The target was an ArpU family phage packaging/lysis transcriptional regulator from Listeria seeligeri.

Target sequence, possibly a single domain: MNGFTEVLNGMDELQRLILIRCYIDGKRDMAIALETNYGIAQYKRIKRKSVIELATRVGVVVKKQFDEVS

Starting nanobody, numbered sequentially rather than by an antibody scheme: QVQLVETGGGSVQAGDSLTLSCAASERLSSNFVMGWYRQVPGKEREPVAALHLRDGYINYADSVEGRFTISRDNAKNTMYLRMSSLKPEDTAVYYCAAKEILRWAELYVYWGQGTQVTVSS

Folding the sequences together gives this model.
């Protein structure tokens, strides 16, 4: 959890906002699109990029931990 | 506080063009979405166009897409709405807005005083 929070805090501000609103606050996609003034298609593209970026950064953290043990 | 001042409203005939301007009292950070809303008496304010300062993304209402163009002059802290092929149904009070979305976006919207656009047949 703490490492996950650190990854979120290092991400782009818009990506972090969308991930928090969606996965922590439980808001529906249409609601987030409306509050951010994105069209639903553009919002979904940004969300997908945000999820991929999160997964990528989490993977880097895990690899560093393995390398440090070695 | 951010102050927004609209100019450029007026009366025109159907088919004409008109450009609205929105001058902000200070440079707005990339955390903002600037936009235009319009209101017909007895109806709720509706979004017309939005310009995201962070990435330049532009969103238009379906009713104006292809006819209206939003743009920005960063040096002058000024946003524009170029309205082409105007129709009588475009008659409304047009409001400039600036919305800070990267903190308490739902809580902080700055509005101008509005400018009347009237399109006659």

All structures and binding outcomes here were computed predictions, and none was measured in an experiment.

## Variant 1: V33N/I101R

Two hydrophobic binder residues turned polar: Val33 in CDR1 became asparagine, and Ile101 in CDR3 became arginine. Neither had known contacts, because the starting design could not be placed reliably on the target. The variant ranked lower. Its placement was also uncertain, leaving no structural explanation, and the start remained the working design.

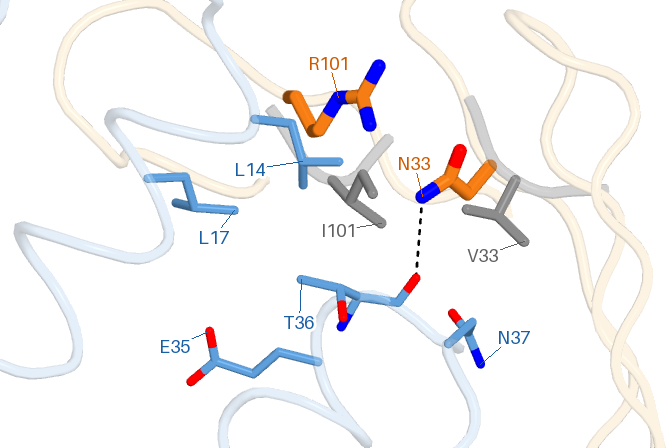
V33N/I101R, with old side chains in gray, new ones in orange, and target Leu14, Leu17, Glu35, Thr36 and Asn37 in blue. Dashes in these pictures mark polar contacts in a single prediction; only those that persist from model to model count as bonds in the text.

## Variant 2: R54Y/Y57G

In the binder's CDR2, Arg54 traded its charge for a tyrosine ring, while Tyr57 lost its side chain. Neither had defined partners. The pair underperformed in silico and was dropped. No dependable pose emerged, and the effects of the two edits could not be separated.

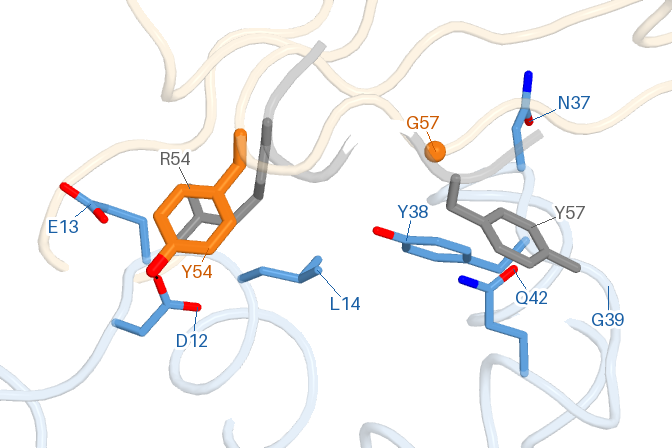
R54Y/Y57G with target residues including Glu13, Leu14, Tyr38 and Gln42.

## Variant 3: V33A/Y57R

Binder Val33 was trimmed to alanine and Tyr57 became a positively charged arginine, again with no established contacts to compare. The combination was computed to be unfavorable and was set aside. It found no clear binding mode that might have shown why.

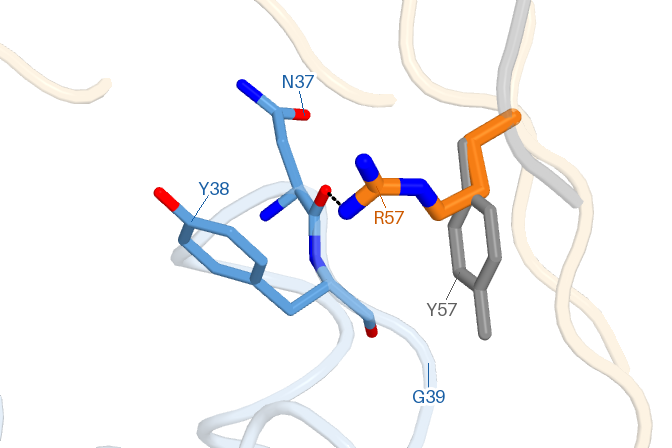
Y57R with target Asn37, Tyr38 and Gly39, the old binder laid onto the new pose.

## Variant 4: A50E

Ala50, a small CDR2 residue with no assignable contacts, became a longer, negatively charged glutamate. This variant was expected to be a weaker binder than the start, so alanine stayed. The position may suit a small, neutral side chain, though neither pose was reliable enough to confirm that.

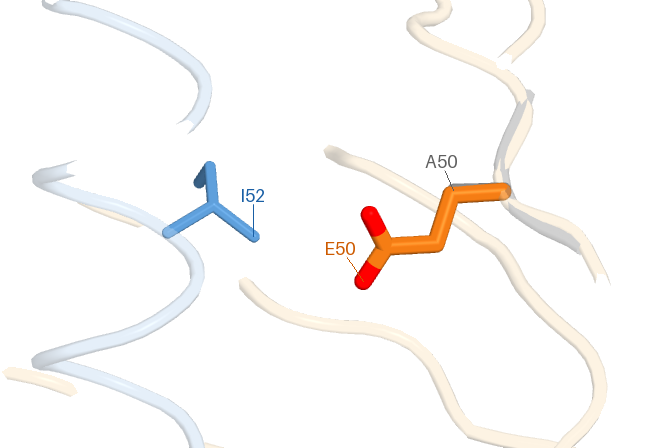
A50E with target Ile52, the old binder laid onto the new pose.

## Variant 5: R54S

Binder Arg54 in CDR2, still without defined partners, was shortened to a neutral serine. The variant ranked far higher and became the working design.

The nanobody now had a credible pose. Its Val33 rested against target Asn37, while its Tyr57 lay against target Tyr38 and Gln42 and hydrogen-bonded to the backbone of Gly39. Ser54 itself only grazed target Tyr38, so the gain probably came from removing an arginine that obstructed this arrangement. The bulky tyrosine tried here earlier fitted that reading, although it had come with another edit.

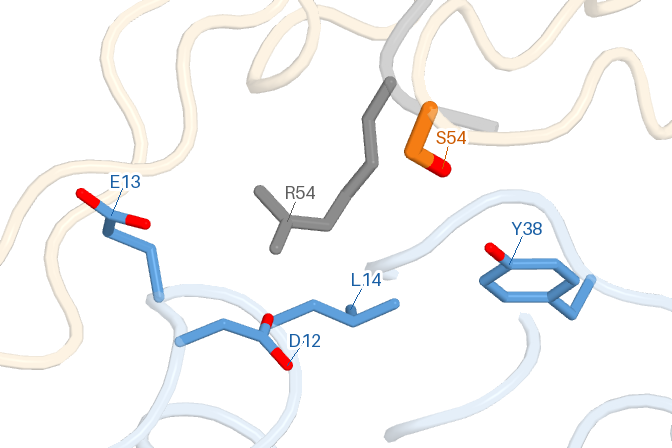
R54S with target Asp12, Glu13, Leu14 and Tyr38.

## Variant 6: D55Y/L102E

Asp55 in CDR2, which brushed target Tyr38, became tyrosine. Leu102 in CDR3, in marginal contact with target Glu13, became glutamate. Together they were computed to be highly unfavorable and were discarded.

The pose was no longer reliable. The new glutamate may have been repelled by target Glu13, or the new ring may have crowded target Tyr38. A lightly touching position is not necessarily free to change.

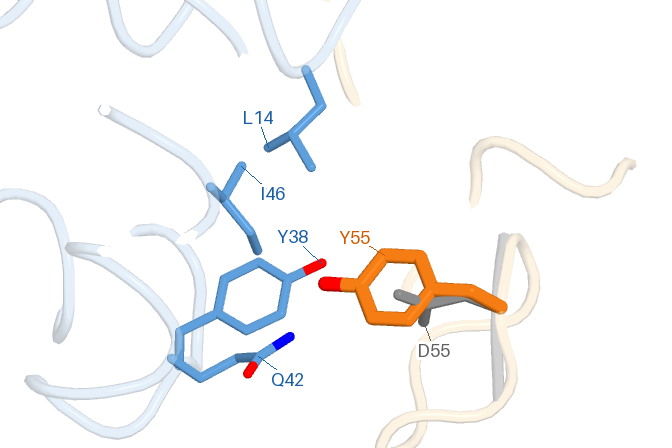
D55Y with target Leu14, Tyr38, Gln42 and Ile46, the variant laid onto the earlier design's pose.

## Variant 7: V33P/Y57F

Binder Val33, which sat against target Asn37, became proline. Binder Tyr57, which contacted target Tyr38 and Gln42 and bonded to the Gly39 backbone, became phenylalanine. This variant ranked far below the working design and was not kept.

It also lost its defined placement. Phenylalanine lacks the hydroxyl that probably made the hydrogen bond, and proline restricts the backbone and could have distorted CDR1. Either might have been enough.

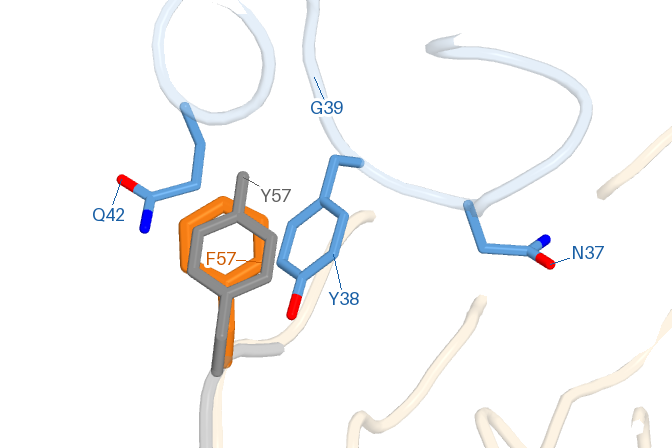
Y57F with target Asn37, Tyr38, Gly39 and Gln42.

## Variant 8: I58T/W104G

Ile58 in CDR2, which had no consistent target contact, became threonine. Trp104 in CDR3, whose ring lay against target Thr5 and Asn9, became glycine. The variant outperformed the working design in silico, and both edits were carried forward.

Neither new residue engaged the target steadily, but other contacts shifted. Binder Arg103 gave up a hydrogen bond to target Asn9 and settled against Glu13. Binder His52 exchanged its bonds to target Tyr38 and the Asn37 backbone for one to the Thr36 backbone. A smaller, more flexible residue in CDR3 may have let the nanobody seat itself better, though I58T could also have contributed.

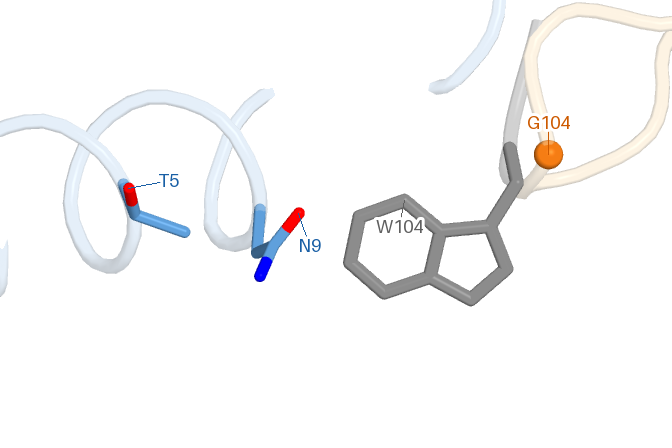
W104G with target Thr5 and Asn9.

## Variant 9: I101Y/L107N

Two aliphatic CDR3 residues changed. Ile101, nestled against target Glu13 and Leu14, became tyrosine, and Leu107, against target Leu17 and Glu35, became asparagine. The result was expected to be a much weaker binder and was dropped.

No trustworthy pose remained. The original side chains had each covered a leucine on a target helix, a natural job for hydrophobic groups. A large ring may have fitted poorly there, or a polar amide may have made an inadequate cover.

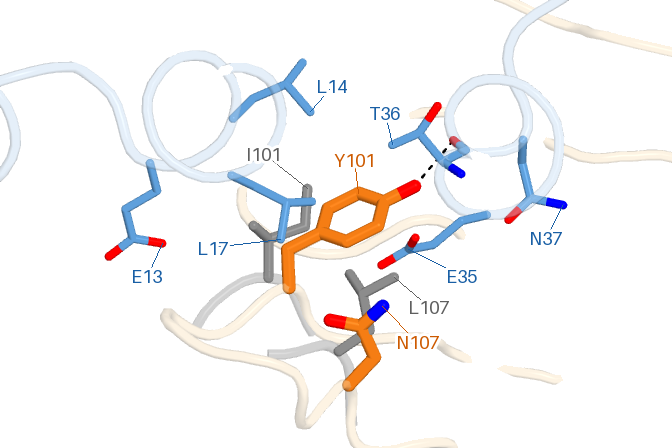
I101Y/L107N with target residues including Glu13, Leu14, Leu17 and Glu35.

## Variant 10: V33N/N59V

Binder Val33, beside target Asn37, became asparagine, while Asn59 in CDR2, which leaned on target Tyr38, became valine. The variant underperformed by a wide margin in silico, leaving the working design unchanged.

Its contacts could not be assigned. Both edits altered shape and polarity against the same target loop, which suggested a selective surface without showing which edit it tolerated less.

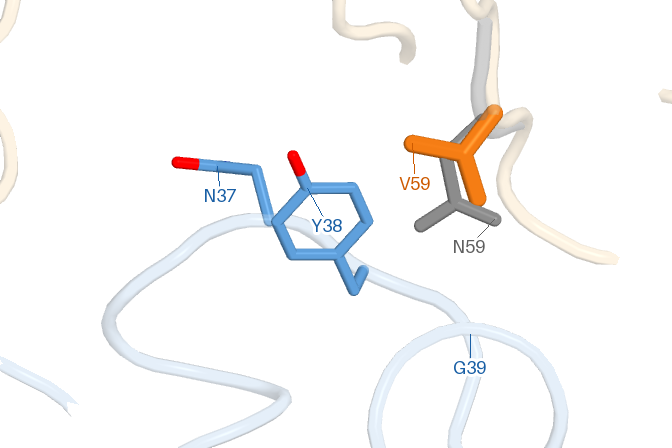
N59V with target Asn37, Tyr38 and Gly39, the variant laid onto the earlier design's pose.

## Variant 11: Y57F/I101V

Binder Tyr57, the partner of target Tyr38, Gly39 and Gln42, lost its hydroxyl. Binder Ile101, against target Glu13 and Leu14, lost one carbon. The pair ranked far lower and was rejected.

Even these conservative edits left the pose uncertain. A second steep fall involving Y57F pointed toward the hydrogen bond to target Gly39, but that edit was never tested alone. Valine may also have been too short to pack well.

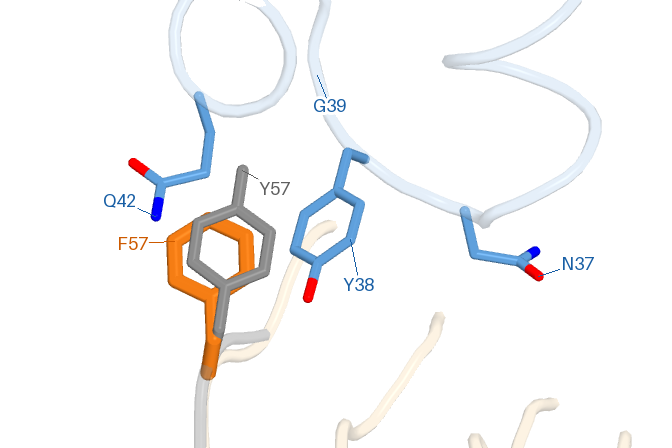
Y57F with target Asn37, Tyr38, Gly39 and Gln42, the variant laid onto the earlier design's pose.

## Variant 12: V33Y

Binder Val33, still in contact with target Asn37, was enlarged to tyrosine. This single edit was computed to be strongly unfavorable, and valine was retained.

The nanobody no longer docked convincingly, plausibly because the ring could not fit. Asparagine, alanine and proline had also appeared here in lower-ranking pairs, consistent with a preference for valine's compact, branched, nonpolar shape.

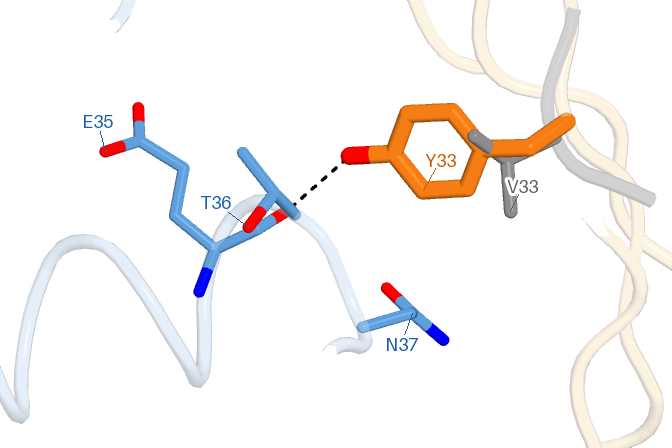
V33Y with target Glu35, Thr36 and Asn37.

## Variant 13: N31F/V109T

Asn31 in CDR1 became phenylalanine, and Val109 in CDR3 became threonine. Neither had touched the target consistently. The variant ranked higher and took over as the working design.

The new side chains made no lasting contact either, but neighboring binder Phe32 now packed against target Leu14, Thr36 and Tyr38. Meanwhile, binder Arg103 lost its packing against target Glu13, and the backbone of binder Ala105 lost a hydrogen bond to target Arg21. The benefit was probably indirect, with one or both edits helping Phe32 bridge the target's helical surface and its loop.

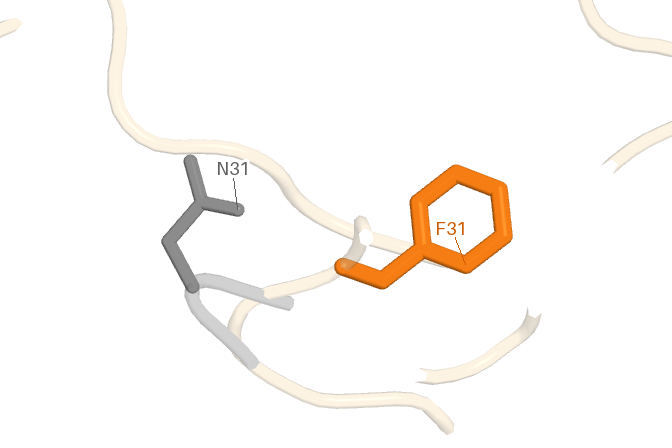
N31F, with the old binder laid onto the new pose and no target residue near enough to draw.

## Variant 14: Y108K

Tyr108 in CDR3, which had no regular partner on the target, became lysine. The expected result was a far weaker binder, so tyrosine stayed.

Lys108 likewise made no stable contact. Binder His52 regained a hydrogen bond to the backbone of target Asn37, but binder Phe32 lost its packing against target Leu14, Thr36 and Tyr38. Tyr108 may have supported the binding loops from within the nanobody, although the contacts only partly explained so large a fall.

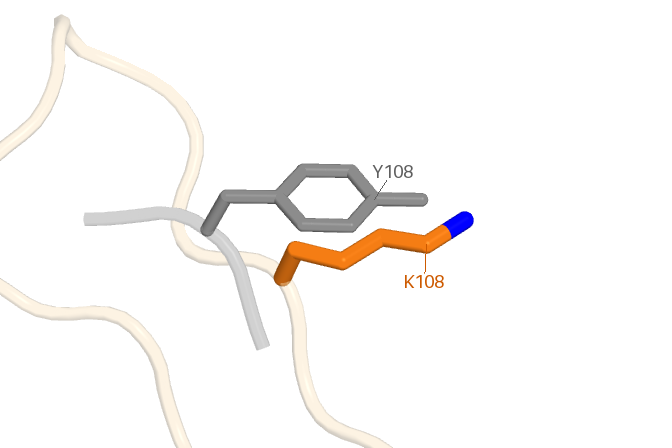
Y108K, with no target residue near enough to draw.

## Variant 15: I101L

Binder Ile101, now touching target Glu13, Leu14 and Leu17, became its isomer leucine. The ranking was essentially unchanged, and the working design kept isoleucine.

Leu101 reached the same target residues, suggesting that size and hydrophobicity mattered more than branching. Binder Arg103 gained a salt bridge to target Glu13, but lost its backbone hydrogen bond to target Arg16 and came near that residue's like charge. Binder Ala105 recovered its backbone bond to target Arg21. These changes may have roughly canceled.

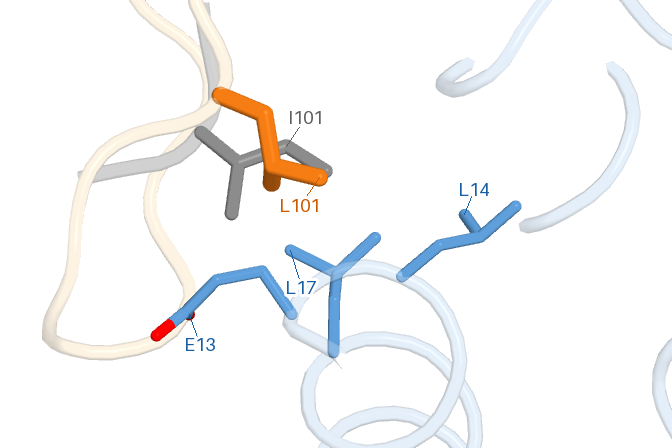
I101L with target Glu13, Leu14 and Leu17.

## Variant 16: L28I/S30R

In CDR1, Leu28 became isoleucine and Ser30 became arginine. Neither had made a persistent target contact. The variant ranked about level with the working design and was not adopted. The new residues also found no steady partners, which probably explained why even an added charge mattered little.

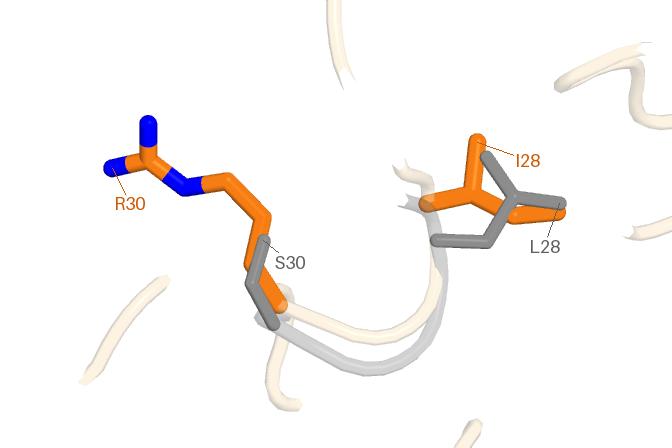
L28I/S30R, with no target residue near enough to draw.

## What the predictions favored

The best design was variant 13, carrying N31F/R54S/I58T/W104G/V109T. It ranked far above the start, and its interface was predicted with moderate confidence.

Final sequence: QVQLVETGGGSVQAGDSLTLSCAASERLSSFFVMGWYRQVPGKEREPVAALHLSDGYTNYADSVEGRFTISRDNAKNTMYLRMSSLKPEDTAVYYCAAKEILRGAELYTYWGQGTQVTVSS

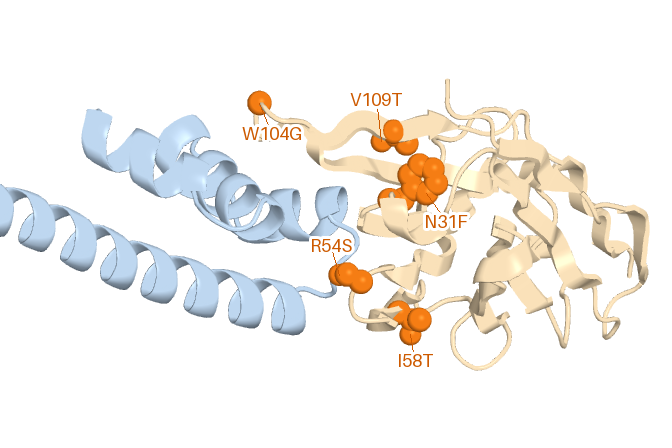
The final complex, with the target in pale blue, the binder in pale orange, and side chains that differ from the start as orange spheres.

The predictions favored a binder that gripped two neighboring features of the target. The first was the Asn37–Gly39 loop and its flanks. Target Asn37 was surrounded by small nonpolar binder residues, Val33 and Ala50, with hydrogen bonds from the binder's Lys99 and framework Tyr37. Binder Lys99, His52 and Tyr57 bonded to the target backbone at Glu35, Thr36 and Gly39, respectively, while the rings of binder Phe32, His52 and Tyr57 gathered around target Tyr38.

The second was the hydrophobic helical surface formed by target Leu14, Leu17 and Ile20. It was covered by binder Phe32, Ala105, Leu107 and either isoleucine or leucine at 101, with the backbone of binder Arg103 bonding to target Arg16 nearby.

Around this core, the predictions favored a small residue at binder position 54, the clearest single gain, along with the pairs Thr58/Gly104 and Phe31/Thr109. They disfavored a bulky ring at 33, glutamate at 50 and lysine in place of Tyr108. Less directly, the paired edits argued for keeping the hydroxyl of Tyr57, avoiding an acid at 102, and preserving medium-sized aliphatic side chains at 101 and 107.